Designing a minibinder against a Kineosporia NUDIX protein

The target is a NUDIX domain-containing protein from Kineosporia, possibly just one domain of it. Its site spans helices, strands and loops, mixing hydrophobic and charged side chains.

Target sequence: MSGRQVVRRPYAMALSLYRRLPRFLRLWIIRRVAPGHTVGALALIEHDGHLLMLKQRHRRGWTFPGGLLNRGENGSSAVVREVEEETGLRVEVGLPFSTVVEPGSRRVDILFWVRVEEQFPVEAAGEALEAGWIAIEDLMDPATTDEPTRTAVAEFVRFQGANPAPHQGRKLGVV

Starting binder, 79 residues: MYIDAIKIDGEPLVLVEDDEGNDYVYDYEELEELAEDLIVAPPNSDGYKVFEINTPDFSFVLVIDSDGNPSVVQTDDVD

A model of the two together, with the target as the first chain:
Amino acid sequence: MSGRQVVRRPYAMALSLYRRLPRFLRLWIIRRVAPGHTVGALALIEHDGHLLMLKQRHRRGWTFPGGLLNRGENGSSAVVREVEEETGLRVEVGLPFSTVVEPGSRRVDILFWVRVEEQFPVEAAGEALEAGWIAIEDLMDPATTDEPTRTAVAEFVRFQGANPAPHQGRKLGVV
Amino acid sequence: MYIDAIKIDGEPLVLVEDDEGNDYVYDYEELEELAEDLIVAPPNSDGYKVFEINTPDFSFVLVIDSDGNPSVVQTDDVD
């Protein structure tokens, strides 16, 4: 049963006209109409209503382990790399459970959950200065965290219990 | 390689220009078929949808806001 088409005529014409433009003009148009974003990945490493948090040199308050995606990474590979660099933990993550998108800053953070068996001591490493296990209810205090961090905590609270098996990451070891 | 997105008549479309100057246009169904790996975060409380799309030739993150407006972040261009 070949020959069935679902090509929409109006956007095919618009794209045909756009493709006739010189490359430099096409790039100029796109850069004017499509604002860029940066993409990061964060790990919410959880035990018994506490999250593993870090203090970073240039950030106020407690933040999550994580960072920006490098070339060729997806969210899961980036967050696994950053967690190891900042905490020494090797983790496996499941599917992302949510995102935090900040239109004003053009930042996207992809959120991953890791459930662990205990609140083991963690020595901060890399750019992290301090690590601690902080109760979720304490992280909602503006004196403790910045707004993006509180938004991520709220997304985690909203998520909990829905369908955890594909989203649940685990600790693999320590380096 | 250059990747971007635009909404035409309510449809998000992804535009790709390879290093040889060839132009490609994909809708979502075509991206699903092309991707070796397509990872979708559940919509957040604000209704944003975020897709991680990995193909043999390129990778990017697609963000669709609550009004259906698309944007692309190319992870291949980050130094």

Structures and binding changes alike come from a model's assessment of each variant's interface, not from measurement. Every swap is in the binder, and each design is made from and compared with the running best, initially the starting sequence.

Problem: What does Tyr2Phe/Asp79Asn do?

Solution: It is predicted to be harmless. Phe2 lies against target Leu27, as tyrosine did. Neutral Asn79 gives up a salt bridge to target Arg71, which appears dispensable.

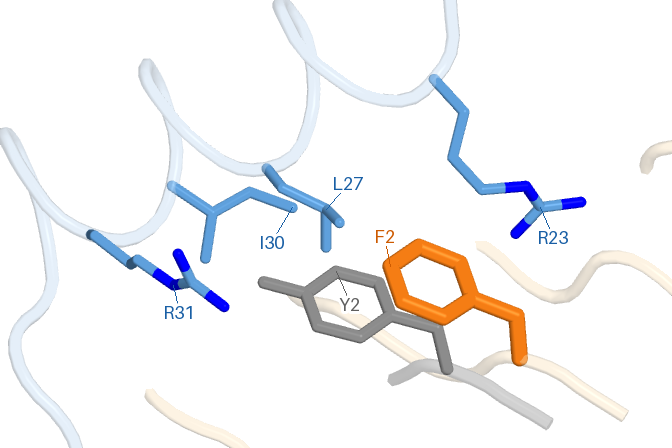
Tyr2Phe near target Leu27 and Ile30, with the old side chain gray, the new one orange and target residues blue. In every panel, a dashed line is a polar contact in that particular model; the discussion ignores those that don't recur across predictions.

Problem: How does Asp4Glu/Ala41Phe fare?

Solution: Predicted binding holds level. The longer Glu4 keeps target Ile30 and reaches Tyr18 and Arg26, while Phe41 extends from target Pro96 to Thr99 and Ile110. Lost packing at binder Tyr2, Leu15 and Asp23 may offset this.

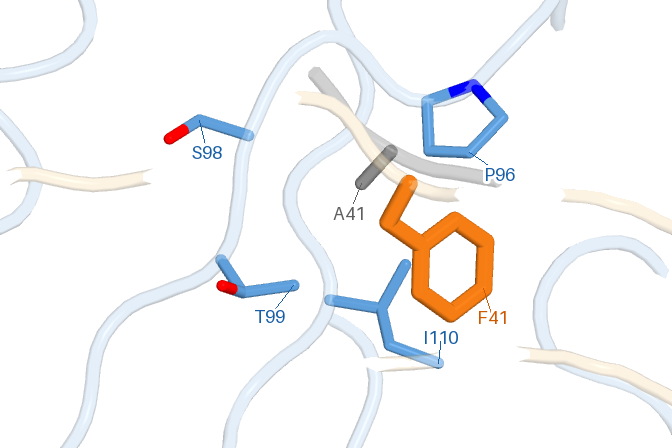
Ala41Phe beside target Pro96, Thr99 and Ile110.

Problem: What about Asp4Glu/Glu17Ala/Asn44His/Thr75Ala?

Solution: This is a large predicted loss, with no reliable placement of the binder. Previously, Glu17 paired with target Arg26, Asn44 hydrogen-bonded to target Thr99, and Thr75 touched target Leu69. Disturbing these together may be too much, but no single swap can be blamed.

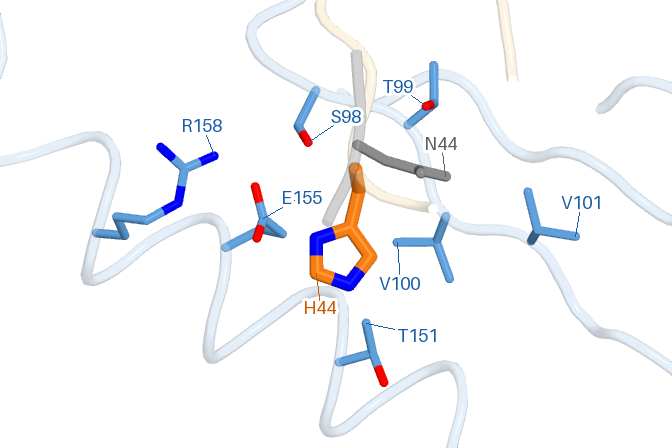
Asn44His near target Thr99, Glu155 and Arg158.

Problem: Where does Ser45Asp/Val63Leu lead?

Solution: The modelled interface deteriorates. Leu63 reaches target His37 and Val39, but loop residue 45 loses its hydrogen bonds to target Glu155, and neighboring Asn44 loses one to target Thr99. Repulsion between Asp45 and the glutamate is a plausible cause.

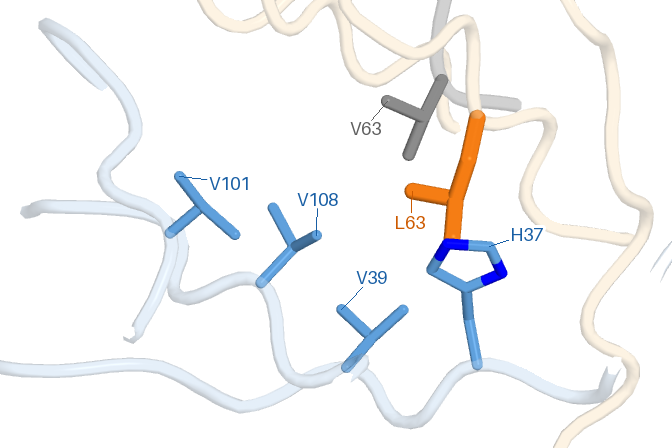
Val63Leu beside target His37 and Val39.

Problem: What comes of Ile8Tyr/Glu11Lys/Pro42Tyr/Val78Glu?

Solution: It is a far poorer predicted binder, and its position is uncertain. Ile8 had rested on target Tyr11 and Leu15, and Pro42 on target Phe97; the other two were peripheral. The tyrosines may fit badly, or the loop may need proline's rigidity.

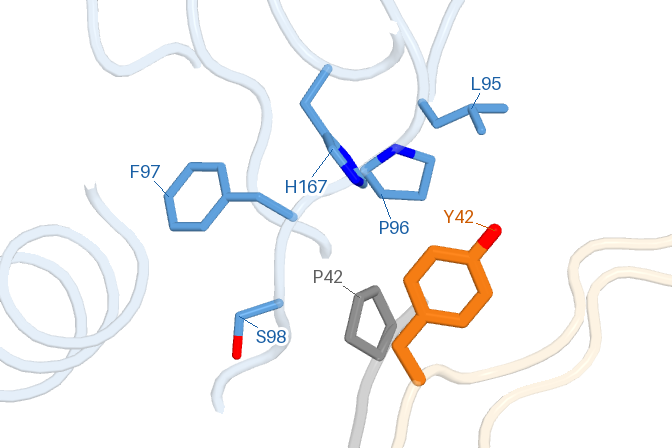
Pro42Tyr near target Phe97 and His167, with the variant laid onto the earlier pose.

Problem: And Glu17Asp/Ala41Phe/Asp76Gln?

Solution: It is predicted to be harmful, with no dependable arrangement to inspect. Phe41 was tolerated earlier, so suspicion falls on the shorter Asp17, which might miss target Arg26, or on position 76, whose backbone had bonded to target Arg71.

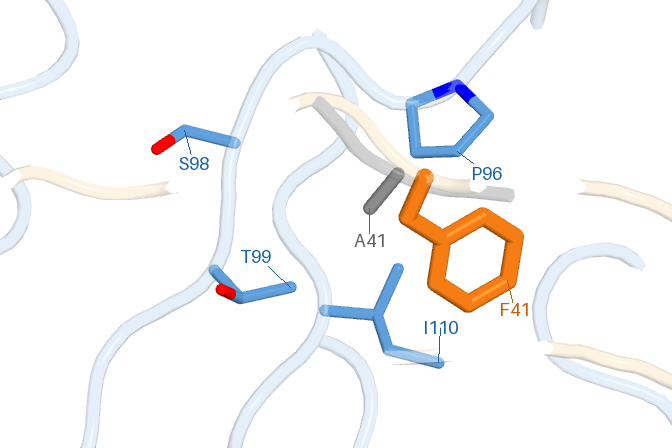
Ala41Phe with target Pro96, Ser98, Thr99 and Ile110.

Problem: How does Asp4Leu/Leu15Tyr/Ser45Gly/Asn54Gln compare?

Solution: It is predicted to impair binding severely, and the model cannot settle on a placement. Asp4 had touched target Ile30, binder Leu15 target Tyr18, and Ser45 target Glu155. Crowding by tyrosine or loosening by glycine could contribute, but the cause is unresolved.

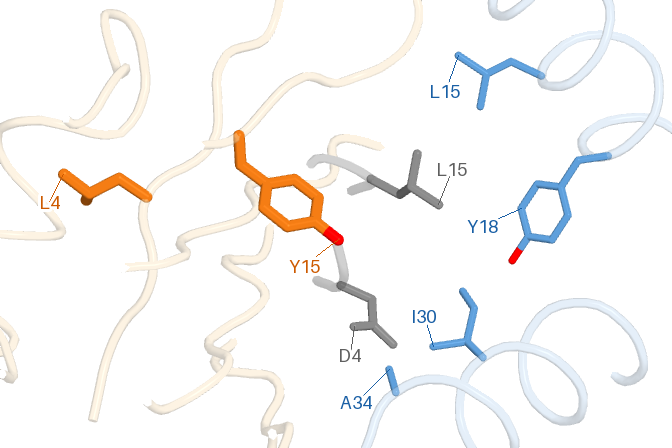
Leu15Tyr and Asp4Leu near target Tyr18 and Ile30, with the variant laid onto the earlier pose.

Problem: What happens with Ile8Val/Asp27Glu?

Solution: The result is a predicted loss. The smaller Val8 keeps target Tyr11 but no longer reaches target Leu15. Glu27 gains a salt bridge to target Arg8, yet such exposed pairings often add little, perhaps less than the packing given up.

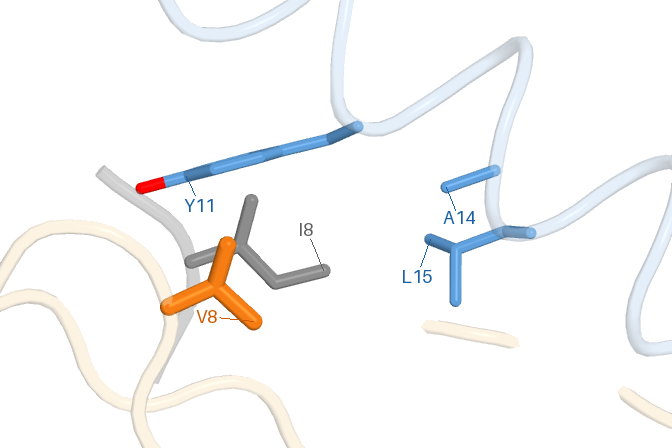
Ile8Val beside target Tyr11, Ala14 and Leu15.

Problem: What is the effect of Val25Gly/Glu52Asp/Asp77Lys?

Solution: This is a poorer predicted binder. Gly25 only grazes target Leu15, and glycine tends to destabilize strands. Asp52 keeps the bond to target Gly75's backbone but falls short of Ile110. Lys77 puts positive charge near target Arg71, whose salt bridge to Asp79 disappears. Any of these could matter.

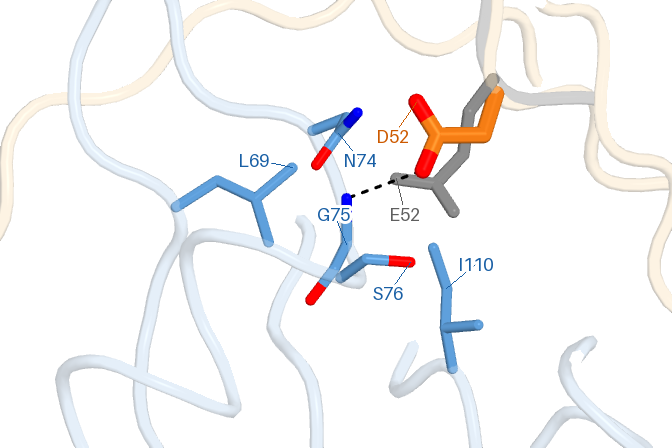
Glu52Asp near target Asn74, Gly75 and Ile110.

Problem: How does Val25Ala/Asp76Pro turn out?

Solution: It brings a large predicted gain and becomes the running best. Ala25 leaves target Leu15, Pro76 loses the backbone bond to target Arg71, and the binder shifts, bringing Val63 against target Ser105. These contacts do not explain the gain; a smaller side chain or stiffer tail may allow better seating.

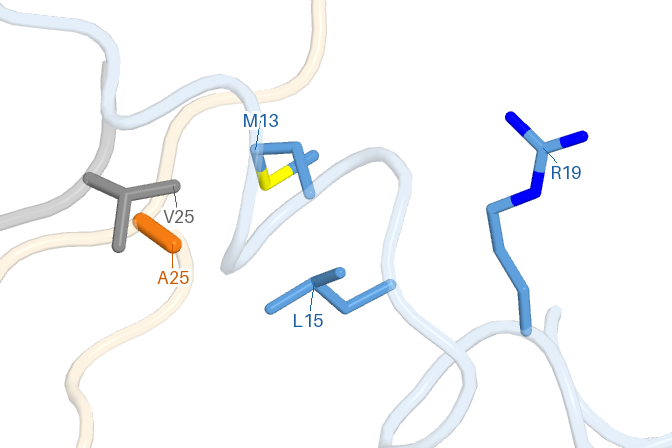
Val25Ala near target Leu15 and Arg19.

Problem: What follows from Tyr24Trp/Val40Leu?

Solution: The modelled interface deteriorates sharply. Trp24 moves from target Val6 to Gly3, Arg4 and Gln5, while Leu40 has no lasting contact. The binder shifts, and its Pro42 and Pro43 lose target His167 and Arg158. The bulkier side chains may pull this loop out of place.

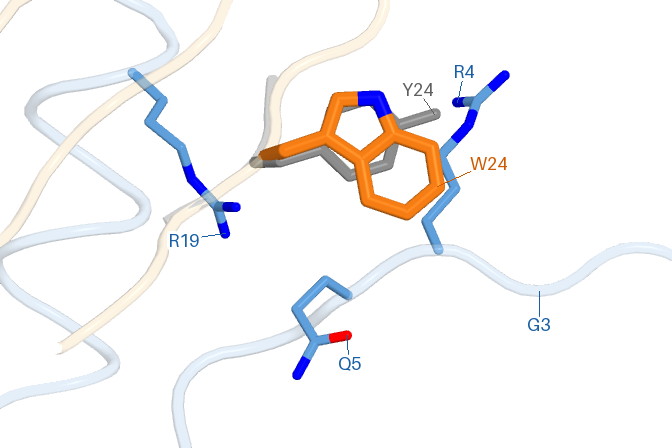
Tyr24Trp near target Gly3, Arg4 and Gln5, with the old binder laid onto the new pose.

Problem: What does Ala41Ile/Val73Ile do?

Solution: It is predicted to be helpful, and both swaps carry forward. Ile41 reaches beyond target Pro96 to Ser98, Thr99 and Ile110, while Ile73 adds target Val108 to His37, Thr38 and Val39. Isoleucine suits strands and probably fills this surface better, though Phe41 made similar contacts without a gain.

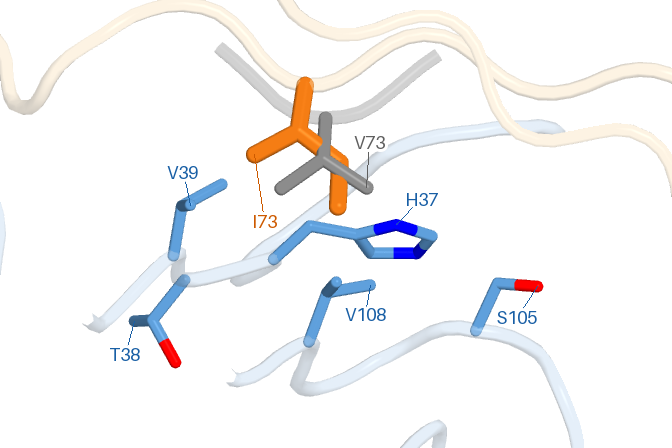
Val73Ile beside target His37, Val39 and Val108.

Problem: What about Ile8Leu/Ser45Ala?

Solution: Predicted binding is essentially unchanged, so neither swap is kept. Leu8 holds target Tyr11 but loses Ala14. Ala45 retains the backbone bond to target Glu155 and packing against Arg158, suggesting that serine's hydroxyl is unnecessary.

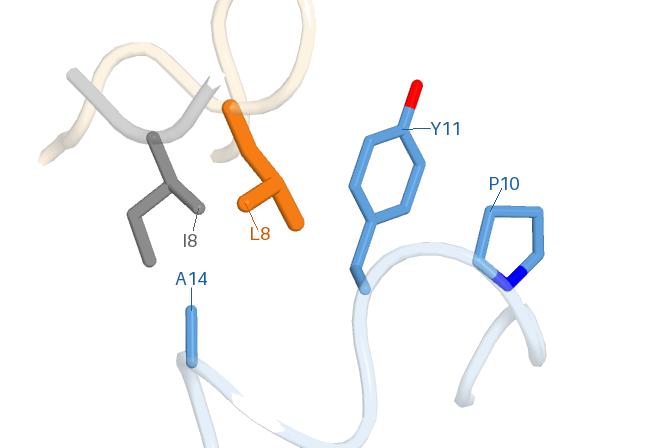
Ile8Leu near target Tyr11 and Ala14.

Problem: How does Glu17Leu/Asp23Glu/Thr75Ile fare?

Solution: It is a better predicted binder and the new running best. Leu17 trades salt bridges to target Arg23 and Arg26 for hydrophobic contact with Leu27 and Ile30. The longer Glu23 now pairs with both arginines, while Ile75 only brushes the target's Leu69 loop. This division of labor plausibly suits a helix offering both greasy and charged surfaces.

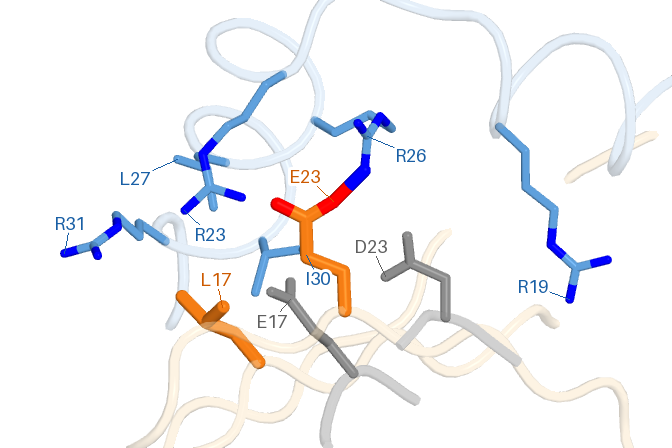
Asp23Glu and Glu17Leu near target Arg23, Arg26, Leu27 and Ile30.

Problem: Where does Ser45Ala/Asp46Leu lead?

Solution: It is predicted to be harmless, and the running best stands. Ala45 again keeps the backbone bond to target Glu155. Position 46 has no lasting target contact as either residue, so leucine seems to have nothing to bury.

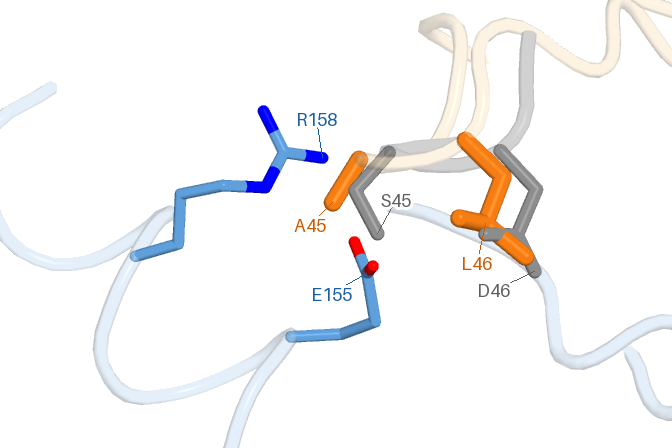
Ser45Ala and Asp46Leu near target Glu155 and Arg158.

Problem: What comes of Asp4Ser/Ile8Leu/Ser45Ala/Phe60Ile?

Solution: The modelled interface improves, and all four swaps are kept. Position 4 moves from target Val33 to Ile30, where serine hydrogen-bonds to the backbone. Leu8 adds target Tyr18 to Ala14, Ala45 keeps its backbone bond, and position 60 stays off the interface. Ile8Leu/Ser45Ala was neutral earlier, so Ser4's bond is an attractive explanation, though it is not isolated.

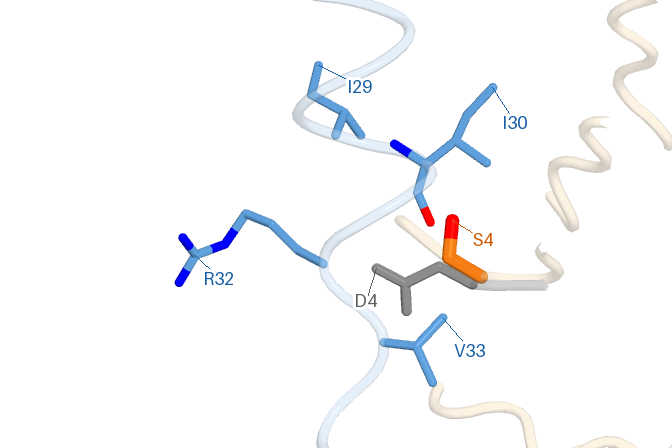
Asp4Ser near target Ile30 and Val33.

That design is the overall best, a far better predicted binder than the start, with a confidently modelled interface.

Final binder: MYISAIKLDGEPLVLVLDDEGNEYAYDYEELEELAEDLIVIPPNADGYKVFEINTPDFSIVLVIDSDGNPSVIQIPDVD

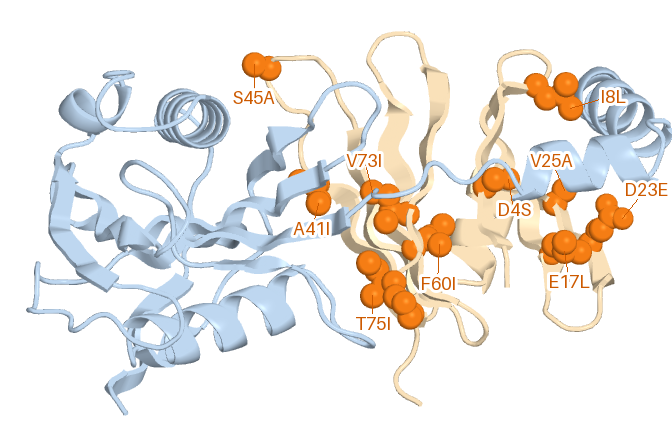
The final complex, with the target pale blue, the binder pale orange and side chains that differ from the start as orange spheres.

Along the target's helices, the predictions favor aliphatic side chains at binder positions 6, 8, 15 and 17, covering target Ala14, Tyr18, Leu27 and Ile30. Beside them sit a small hydrogen-bond donor at 4, alanine at 25, and glutamate at 23 for target Arg23 and Arg26.

On the target's strands, they favor isoleucine at binder 41, against target Pro96 and Ile110, and at 73, against target His37 and Val39. Glu52 bonds to target Gly75, and Pro76 rests on target Arg71. The binder's loop keeps Pro42 on target Phe97, Pro43 at target Arg158, Asn44 bonded to target Thr99, and serine or alanine at 45 for target Glu155.

The predictions caution against an acid at 45, glycine at 25, shorter side chains at 8 or 52, and extra bulk at 24 or 42, although each was tried only alongside other swaps.